A nanobody against a Coriobacteriia four-helix bundle protein

The target was a four-helix bundle protein from Coriobacteriia, possibly one domain of it: MSTVLERYRDLSNFEYFTTATRVRKEITALVTSAAMPKSYRFVLAVPMAETARSLVSNLVTANAFYPNTEHNVTQRRHYMTLAVANCEQLLQDLQCLIDLGIIKVSRCVRIADDVETAAKLIKGARKGVKLIGQR

The starting nanobody, numbered sequentially along its chain: QVQLVESGGGLVQVGGSLRLSCVVSGSFKLLATMGWYRQAPGKRREMVADIRASGSTDYAGSVKGRFTISRDNAKKTSYLQMNNVKPEDTGVYYCRLSFLSEYWGQGTQVTVSS

Folding the sequences together gives this model.
């Protein structure tokens, strides 16, 4: 069954979602790596991993609002906005690791590139949220 | 505070080359994206080129293959190499720095003459 509901239900078909899950994997791998000092685990590593988890969680939550009512359109866009904010927080945190001298910039630049790409794709998907199936 | 100062603008003949520079003073975030925009008389400001901290670049279709953006993080500088310029490249070129917030330079005039 190739319906609008089915299309909105399967997040694995959307580049914005697969890019976001890649970001979560990369952030988690970075902050659990040997490059992350143990003294920073609770103040930086754990919050960064949770922010990356929240990025994915917000997109999953947005998807649960099928856009067949104005309320659901608004809520879907809202959670996508929170996901963009998670991306922005992750960029800040990556820069913080660099500024503190904890992690080399060379370890962060590819992850930052994927975070920026995720934010761009989520913004595009948010713009495309339209009222459907109403009546 | 962050300030951006463009230089290298001026008059260039059709088919010629020009190199623009943008120096960032103040706090510089290594993960920031640097870029160039331009505005022709009577038109909206448009993206020309972006370069991310990774070195990944993006170009407007109208300049792809003719312009090259680069960055030197040690000098806090981005460069726009403009080759094979055309009359439609005439305008004010603005430097852009983006890290959560956007910062803009004052602009430098580029005029392409035959």
């Amino acid at each position: 069954m190739s319906t609008v509901l089915e299309r909105y239900r399967d997040l694995s078909n959307f580049e914005y979602f697969t890019t976001a899950t890649r970001v979560r994997k990369e952030i988690t791998a970075l902050v659990t790596s040997a490059a992350m000092p143990k003294s920073y685990r609770f103040v930086l590593a754990v919050p960064m991993a949770e922010t990356a988890r929240s990025l994915v969680s917000n997109l999953v939550t947005a998807n649960a609002f099928y856009p067949n009512t104005e309320h659901n359109v608004t809520q879907r866009r809202h959670y996508m906005t929170l996901a963009v904010a998670n991306c922005e927080q992750l960029l800040q945190d990556l820069q913080c690791l660099i500024d503190l001298g904890i992690i080399k910039v060379s370890r962060c630049v590819r992850i930052a590139d994927d975070v920026e790409t995720a934010a761009k794709l989520i913004k595009g998907a948010r713009k495309g949220v339209k009222l459907i199936g109403q009546r | 505070q962050v300030q951006l100062v463009e230089s290298g603008g001026g008059l260039v003949q059709v088919g010629g080359s020009l190199r623009l520079s943008c120096v960032v003073s103040g706090s510089f975030k290594l993960l920031a994206t640097m870029g160039w925009y331009r505005q022709a008389p009577g038109k909206r400001r448009e993206m020309v080129a972006d370069i991310r901290a990774s070195g990944s670049t993006d170009y407007a279709g109208s300049v792809k293959g003719r312009f090259t953006i680069s960055r030197d993080n040690a000098k806090k500088t981005s460069y726009l190499q403009m080759n094979n310029v055309k009359p439609e490249d005439t305008g004010v070129y603005y430097c852009r720095l983006s890290f959560l917030s956007e910062y803009w330079g004052q602009g430098t005039q580029v005029t392409v003459s035959s």

All structures and binding effects described here were predicted by computation, and none was measured.

Trial 1. L100N changed a CDR3 leucine that packed against target E88 and Q92. The model suggested that the mutation enhanced recognition of the target, and it was carried forward. N100 still lay against E88 and now hydrogen-bonded to its backbone. Elsewhere, binder L31 gained contact with target L91 and C108, while binder R52 lost its salt bridge to target D113 and binder S54 stopped packing on that residue. A small amide probably suited this polar spot better than a hydrocarbon did.

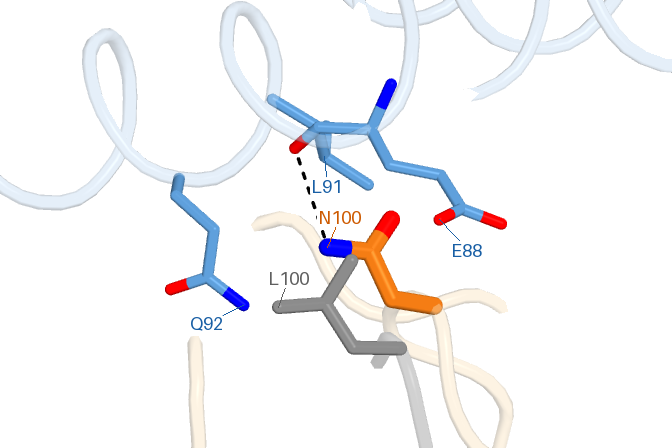
L100N near target E88, L91 and Q92, with the old side chain in gray, the new one in orange and target residues in blue. These views use one predicted model apiece and draw its polar contacts as dashes; the description keeps to bonds found in a majority of the models.

Trial 2. R52H replaced a CDR2 arginine that packed on target D113, hydrogen-bonded to its backbone and to T117, and formed a salt bridge with E116. It also sat close to the like charge of target K120. With histidine in place, the binder was predicted to bind better, and this became the best design so far. H52 only grazed D113 and E116, while binder A53 came to rest on target V109. Relief from the repulsion with K120 may have outweighed the lost bonds.

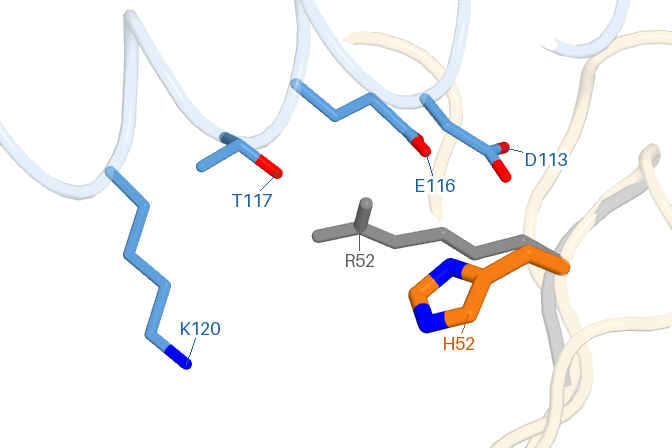
R52H with target D113, E116, T117 and K120.

Trial 3. S54R altered a CDR2 serine that lay against target V109 and hydrogen-bonded to D113. The predicted effect on binding was unfavorable, and serine stayed. R54 packed on both residues and made a salt bridge with D113. Pairing the charges was evidently not enough, perhaps because a long, flexible side chain was costlier to hold in place than a short hydroxyl.

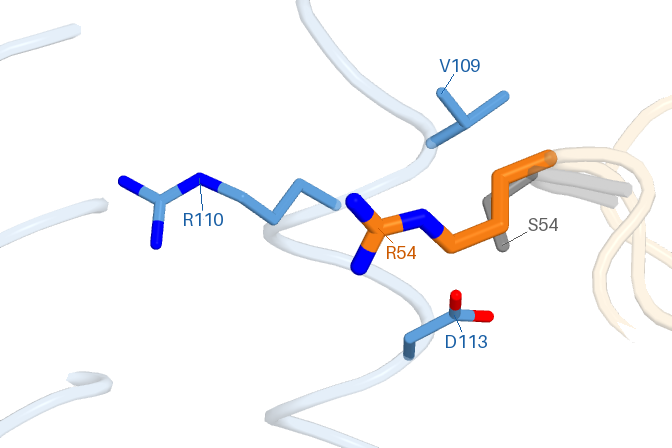
S54R with target V109, R110 and D113.

Trial 4. A53E, S54Y, F99V and N100D were made together. In CDR2, A53 and S54 had touched target V109, with S54 also bonding to D113. In CDR3, F99 had packed on target L91, Q92 and Q95, and N100 had bonded to the E88 backbone. The substitutions greatly reduced predicted affinity and were discarded. The model could not place the binder reliably, so no new contacts could be read. Adding two acids against an already acidic surface may have contributed, but no single mutation could be blamed.

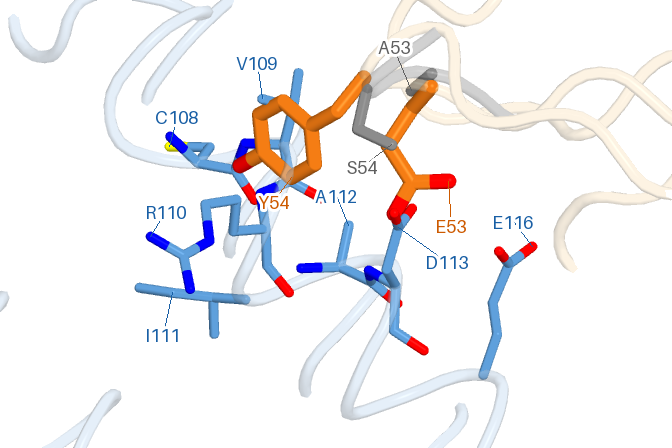
S54Y and A53E, laid onto the earlier design's pose, near target V109, R110, D113 and E116.

Trial 5. T33H replaced a CDR1 threonine that hydrogen-bonded to target E116. Judged against the best design so far, it conferred diminished binding in the model and was dropped. H33 leaned on E116 without bonding to it, although binder H52 gained a hydrogen bond to target D113. The ring may have fitted this space less well than a compact, branched side chain.

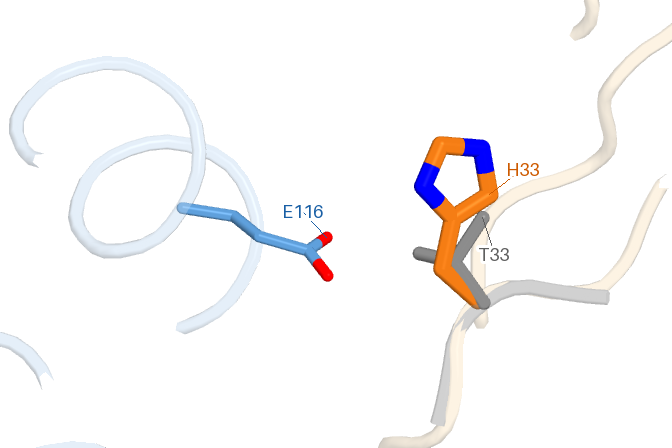
T33H beside target E116.

Trial 6. N100Y put an aromatic ring in place of the asparagine that bonded to the backbone of target E88. The variant was predicted to bind much less strongly than the best design so far and was not kept. Y100 still packed on E88, but the backbone bond was gone, and a new hydrogen bond from binder H52 to target E116 did not compensate. Tyrosine was probably too bulky here, with its hydroxyl too far out to stand in for the amide.

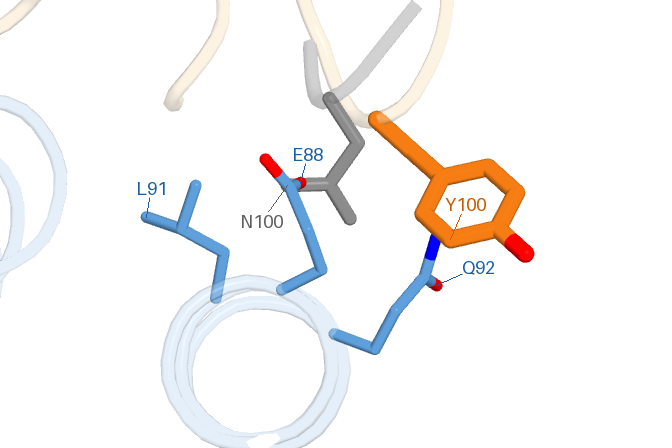
N100Y with target E88, L91 and Q92.

Trial 7. L30I, M34L, H52R and N100G touched all three loops. The backbone of L30 had bonded to target Q95, M34 had no lasting contact, H52 had grazed target D113 and E116, and N100 had bonded to target E88. The model suggested that the set hindered recognition, and it was left behind. I30 kept its backbone bond and packed on target I98 and V105, while L34 made no stable contact. R52 formed a salt bridge and a backbone hydrogen bond with D113 and bonded to target T117, but G100 scarcely reached E88. Binder L31 and A53 lost target C108 and V109, respectively. Removing both earlier improvements was a likely cause, though the four effects could not be separated.

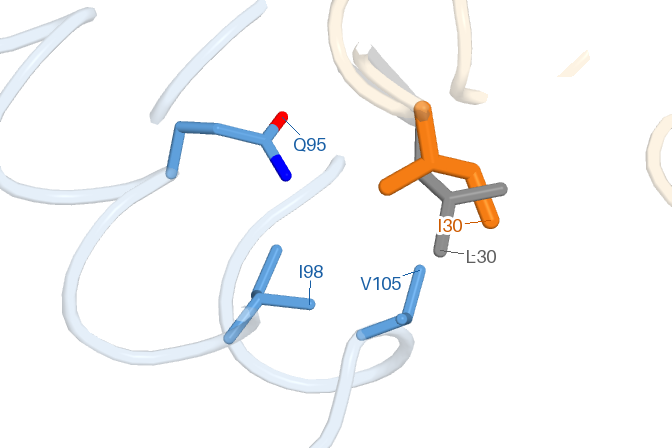
L30I with target Q95, I98 and V105.

Trial 8. S54I made a hydrophobic residue of the serine that touched target V109 and bonded to D113. With isoleucine in place, the binder was expected to bind worse, so serine remained. I54 packed on target V109 and R110 but could not hydrogen-bond to D113. Binder T33 also lost its bond to target E116, and binder A53 came away from V109. Taken with S54R, this suggested that the position needed a side chain both small and polar.

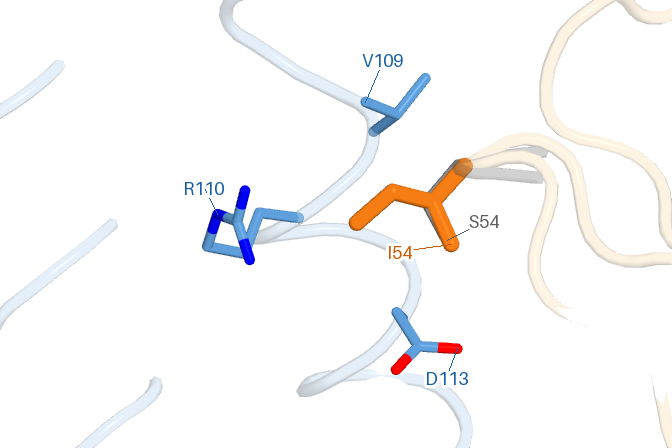
S54I with target V109, R110 and D113.

Trial 9. L31A shortened the CDR1 leucine that packed among target L91, L94, Q95, I98, C108, V109 and A112, and whose backbone bonded to Q95. The computed effect on binding was strongly unfavorable, and leucine was retained. A31 held no lasting contact, the binder shifted on the target, and binder S54 no longer packed on V109. The leucine appeared to anchor the interface in a largely hydrophobic pocket between helices, which a methyl group could not fill.

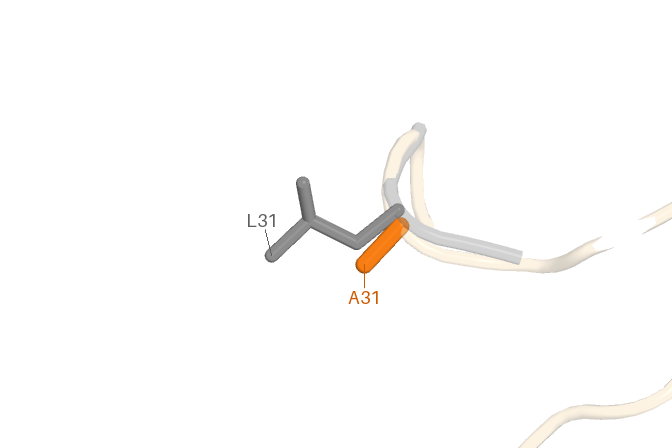
L31A, with the earlier binder laid onto the variant's pose and no target residue near enough to be drawn.

Trial 10. N100D swapped the amide at target E88 for a carboxylate of nearly the same shape. The substitution sharply reduced predicted affinity and was not adopted. D100 lost E88 and only brushed target Q92, though binder H52 gained a hydrogen bond to target E116. A charged aspartate cannot donate a hydrogen bond through its side chain and was probably repelled by E88. This mutation alone might therefore have been enough to spoil trial 4.

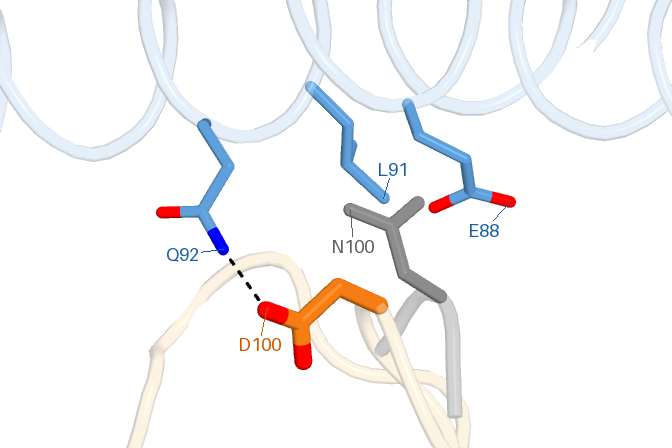
N100D with target E88, L91 and Q92.

Trial 11. L30G, L31F, A53L and F99Y came as a group. L30 had bonded to target Q95 through its backbone, L31 had filled the hydrophobic pocket, A53 had touched target V109, and F99 had covered target L91, Q92 and Q95. Against the best design so far, the group conferred greatly diminished binding in the model and was discarded. No dependable binding arrangement emerged. A rigid ring might not have fitted the leucine's pocket, but any of the other mutations could have contributed.

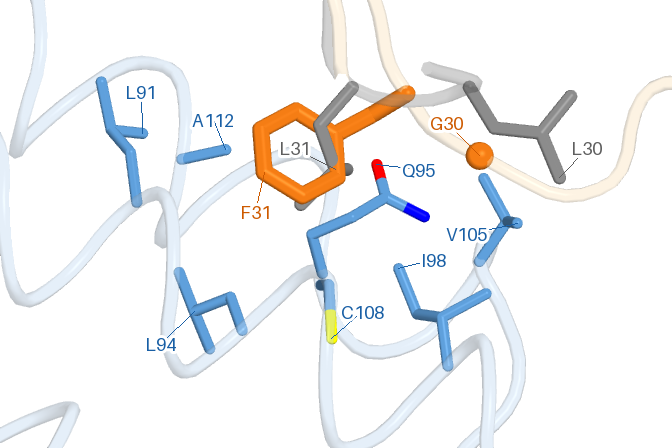
L31F and L30G with target L91, L94, Q95, I98, V105, C108 and A112.

Trial 12. K29S, T33K, S98N and F99Q altered CDR1 and CDR3. K29 had packed on target Q95, T33 had bonded to target E116, S98 had just reached E116, and F99 had lain across target L91, Q92 and Q95. The variant was predicted to bind far less strongly and was dropped. S29 hydrogen-bonded to Q95 and K33 packed on E116 without a salt bridge, while N98 and Q99 made no stable contact. Binder L30 and L31 both lost their backbone bonds to Q95, and L31 lost L91. The phenyl ring may have helped to seat CDR1, although its loss was not tested alone.

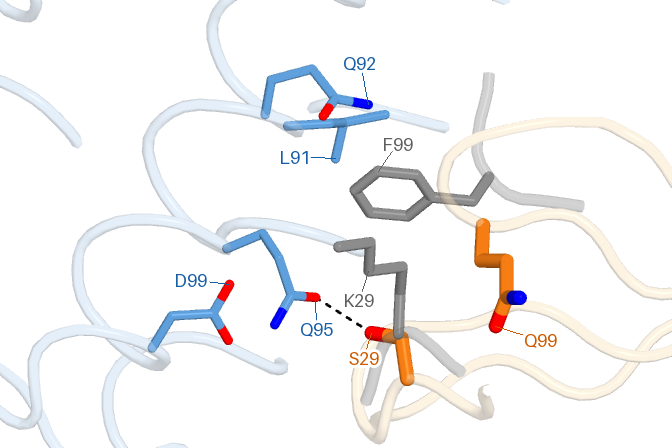
F99Q and K29S with target L91, Q92, Q95 and D99.

Trial 13. N100G, this time alone, removed the side chain that packed on target E88 and bonded to its backbone. The model suggested that the mutation hindered recognition, and asparagine stayed. G100 made only glancing contact with target E88 and L91. The penalty was smaller than for tyrosine or aspartate, consistent with glycine giving up the hydrogen bond without adding unsuitable bulk or charge.

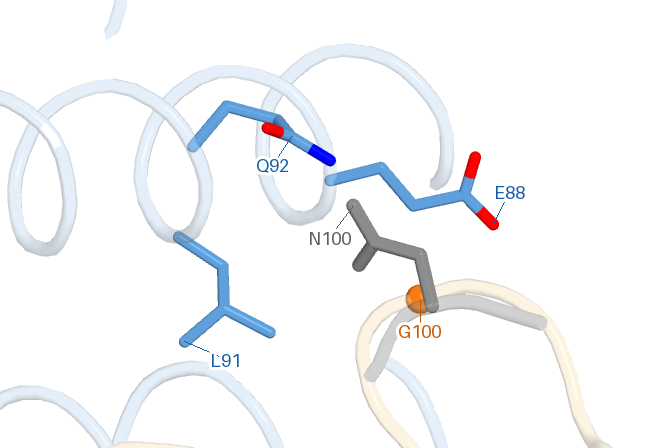
N100G with target E88, L91 and Q92.

Trial 14. K29R, L30F, S98T and F99Q were combined. K29 and the L30 backbone had engaged target Q95, S98 had brushed target E116, and F99 had packed on target L91, Q92 and Q95. With these mutations in place, the binder was expected to bind much worse, and none was kept. The complex was too uncertain for contacts to be assigned. F99Q was shared with trial 12, which cast suspicion on it without isolating it.

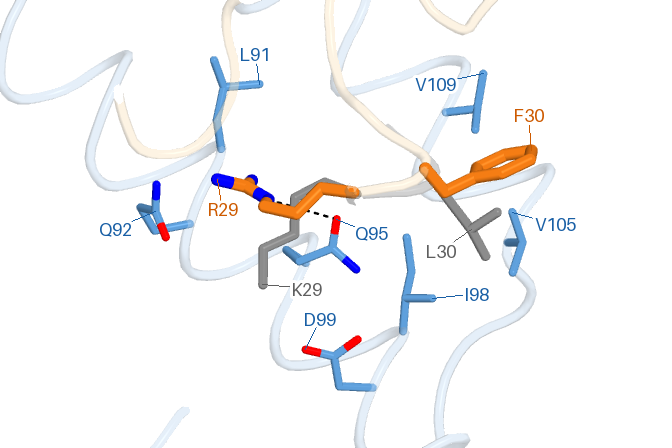
K29R and L30F with target L91, Q92, Q95, I98, D99, V105 and V109.

Trial 15. A53V enlarged the CDR2 alanine that rested on target V109. The predicted effect on binding was unfavorable, so alanine was retained. V53 still packed on V109 and binder H52 gained a hydrogen bond to target E116, but binder L31 lost contact with target C108 and V109. The extra methyl groups may have kept the anchoring leucine from settling fully into its pocket.

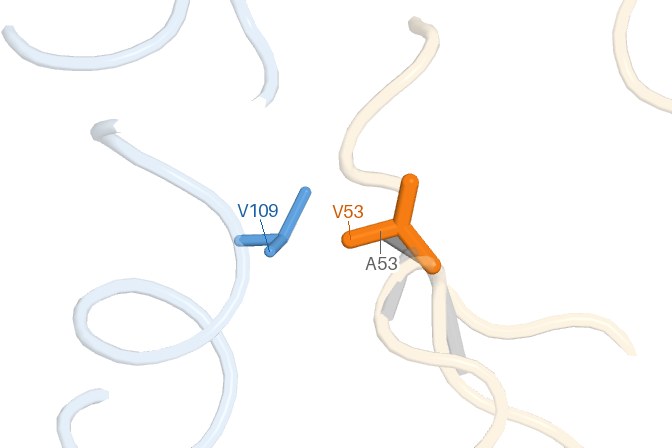
A53V beside target V109.

Trial 16. A32S, T33I, D58N and S98K spanned the three loops. A32 and D58 had no lasting target contact, T33 had hydrogen-bonded to target E116, and S98 had only brushed it. The substitutions enhanced predicted affinity, and all four entered the best design so far. K98 formed a salt bridge with E116, I33 packed against the same glutamate, and binder H52 gained a hydrogen bond to target D113. S32 and N58 still made no stable contact. The lysine plausibly took over as the polar partner of E116, making the threonine's bond dispensable, and D58N may have helped by removing a negative charge. No mutation could be credited individually.

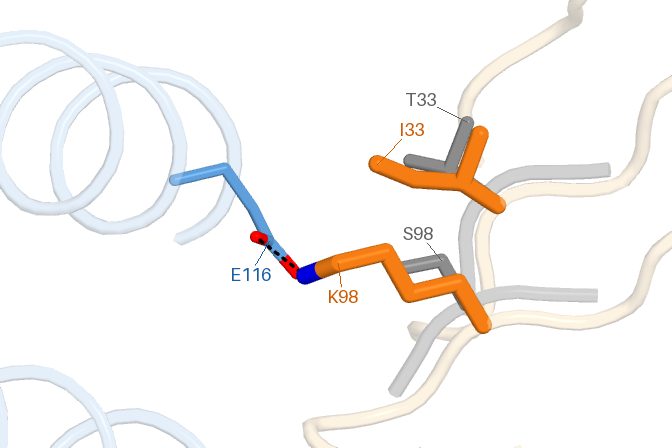
T33I and S98K beside target E116.

Trial 17. N100L restored the starting leucine in place of the asparagine bonded to target E88. Judged against the best design so far, it conferred diminished binding in the model and was not kept. L100 packed on target E88, L91 and Q92 but lacked the backbone bond. Binder L31 lost L91, and binder I33 lost target E116. As in trial 1, a well-placed hydrogen bond seemed to be worth more here than broader packing.

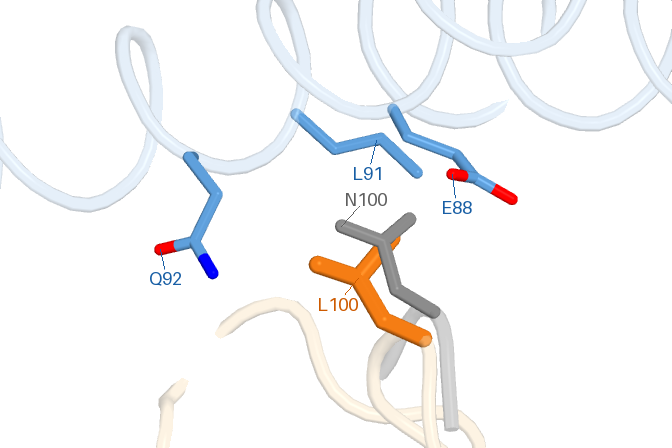
N100L with target E88, L91 and Q92.

Trial 18. L30I, S56F, K98Y and N100K were made together. The L30 backbone had bonded to target Q95, S56 in CDR2 had grazed target D113, K98 had paired with target E116, and N100 had bonded to target E88. The variant was predicted to bind far less strongly and was discarded. I30 only skimmed target Q95, I98 and V105, F56 and Y98 held no stable contact, and K100 packed on target Q92 without pairing with E88. Binder L31 lost target L91, and binder H52 traded its contacts with D113 for a hydrogen bond to E116. Losing several polar links at once probably explained the drop, though their shares were unknown.

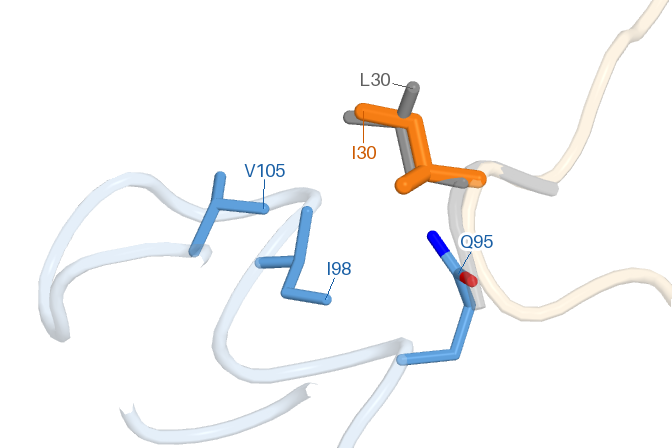
L30I with target Q95, I98 and V105.

The best design overall came from trial 16 and carried A32S, T33I, R52H, D58N, S98K and L100N. It was predicted to bind far better than the starting nanobody, with a confidently modelled interface.

Its sequence was: QVQLVESGGGLVQVGGSLRLSCVVSGSFKLLSIMGWYRQAPGKRREMVADIHASGSTNYAGSVKGRFTISRDNAKKTSYLQMNNVKPEDTGVYYCRLKFNSEYWGQGTQVTVSS

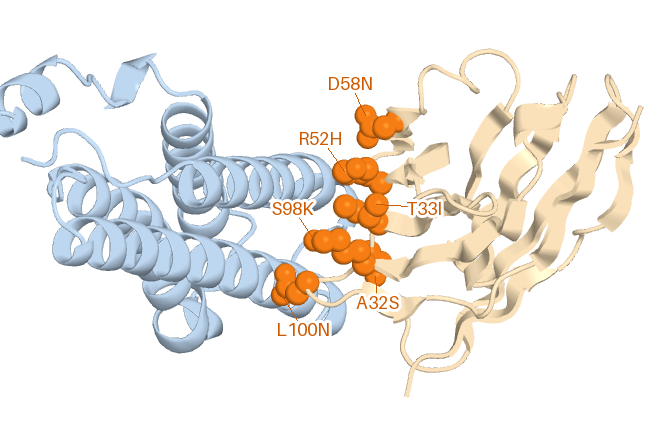
The final complex, with the target in pale blue, the binder in pale orange and the side chains that differ from the start as orange spheres.

The predictions favored a hydrophobic anchor surrounded by well-fitted polar contacts. The anchor was binder L31, in the pocket formed by target L91, L94, I98, C108, V109 and A112. Beside it, target Q95 was held by the backbones of binder L30 and L31 and flanked by binder K29, which also formed a salt bridge with target D99. Binder F99 covered target L91, Q92 and Q95. Every variant that replaced it fared much worse, though always with other mutations present.

At the acidic edges, the predictions favored a small neutral amide at binder position 100 for the backbone of target E88, and serine at 54 and histidine at 52 for target D113. Lysine at 98 and isoleucine at 33 suited target E116, on the evidence of a combined change. They argued against shrinking L31, enlarging A53 or S54, placing histidine at 33, putting arginine at 52 near target K120, and using an acidic, aromatic or aliphatic side chain or glycine at 100. Extra packing or a new salt bridge did not by itself improve predicted binding.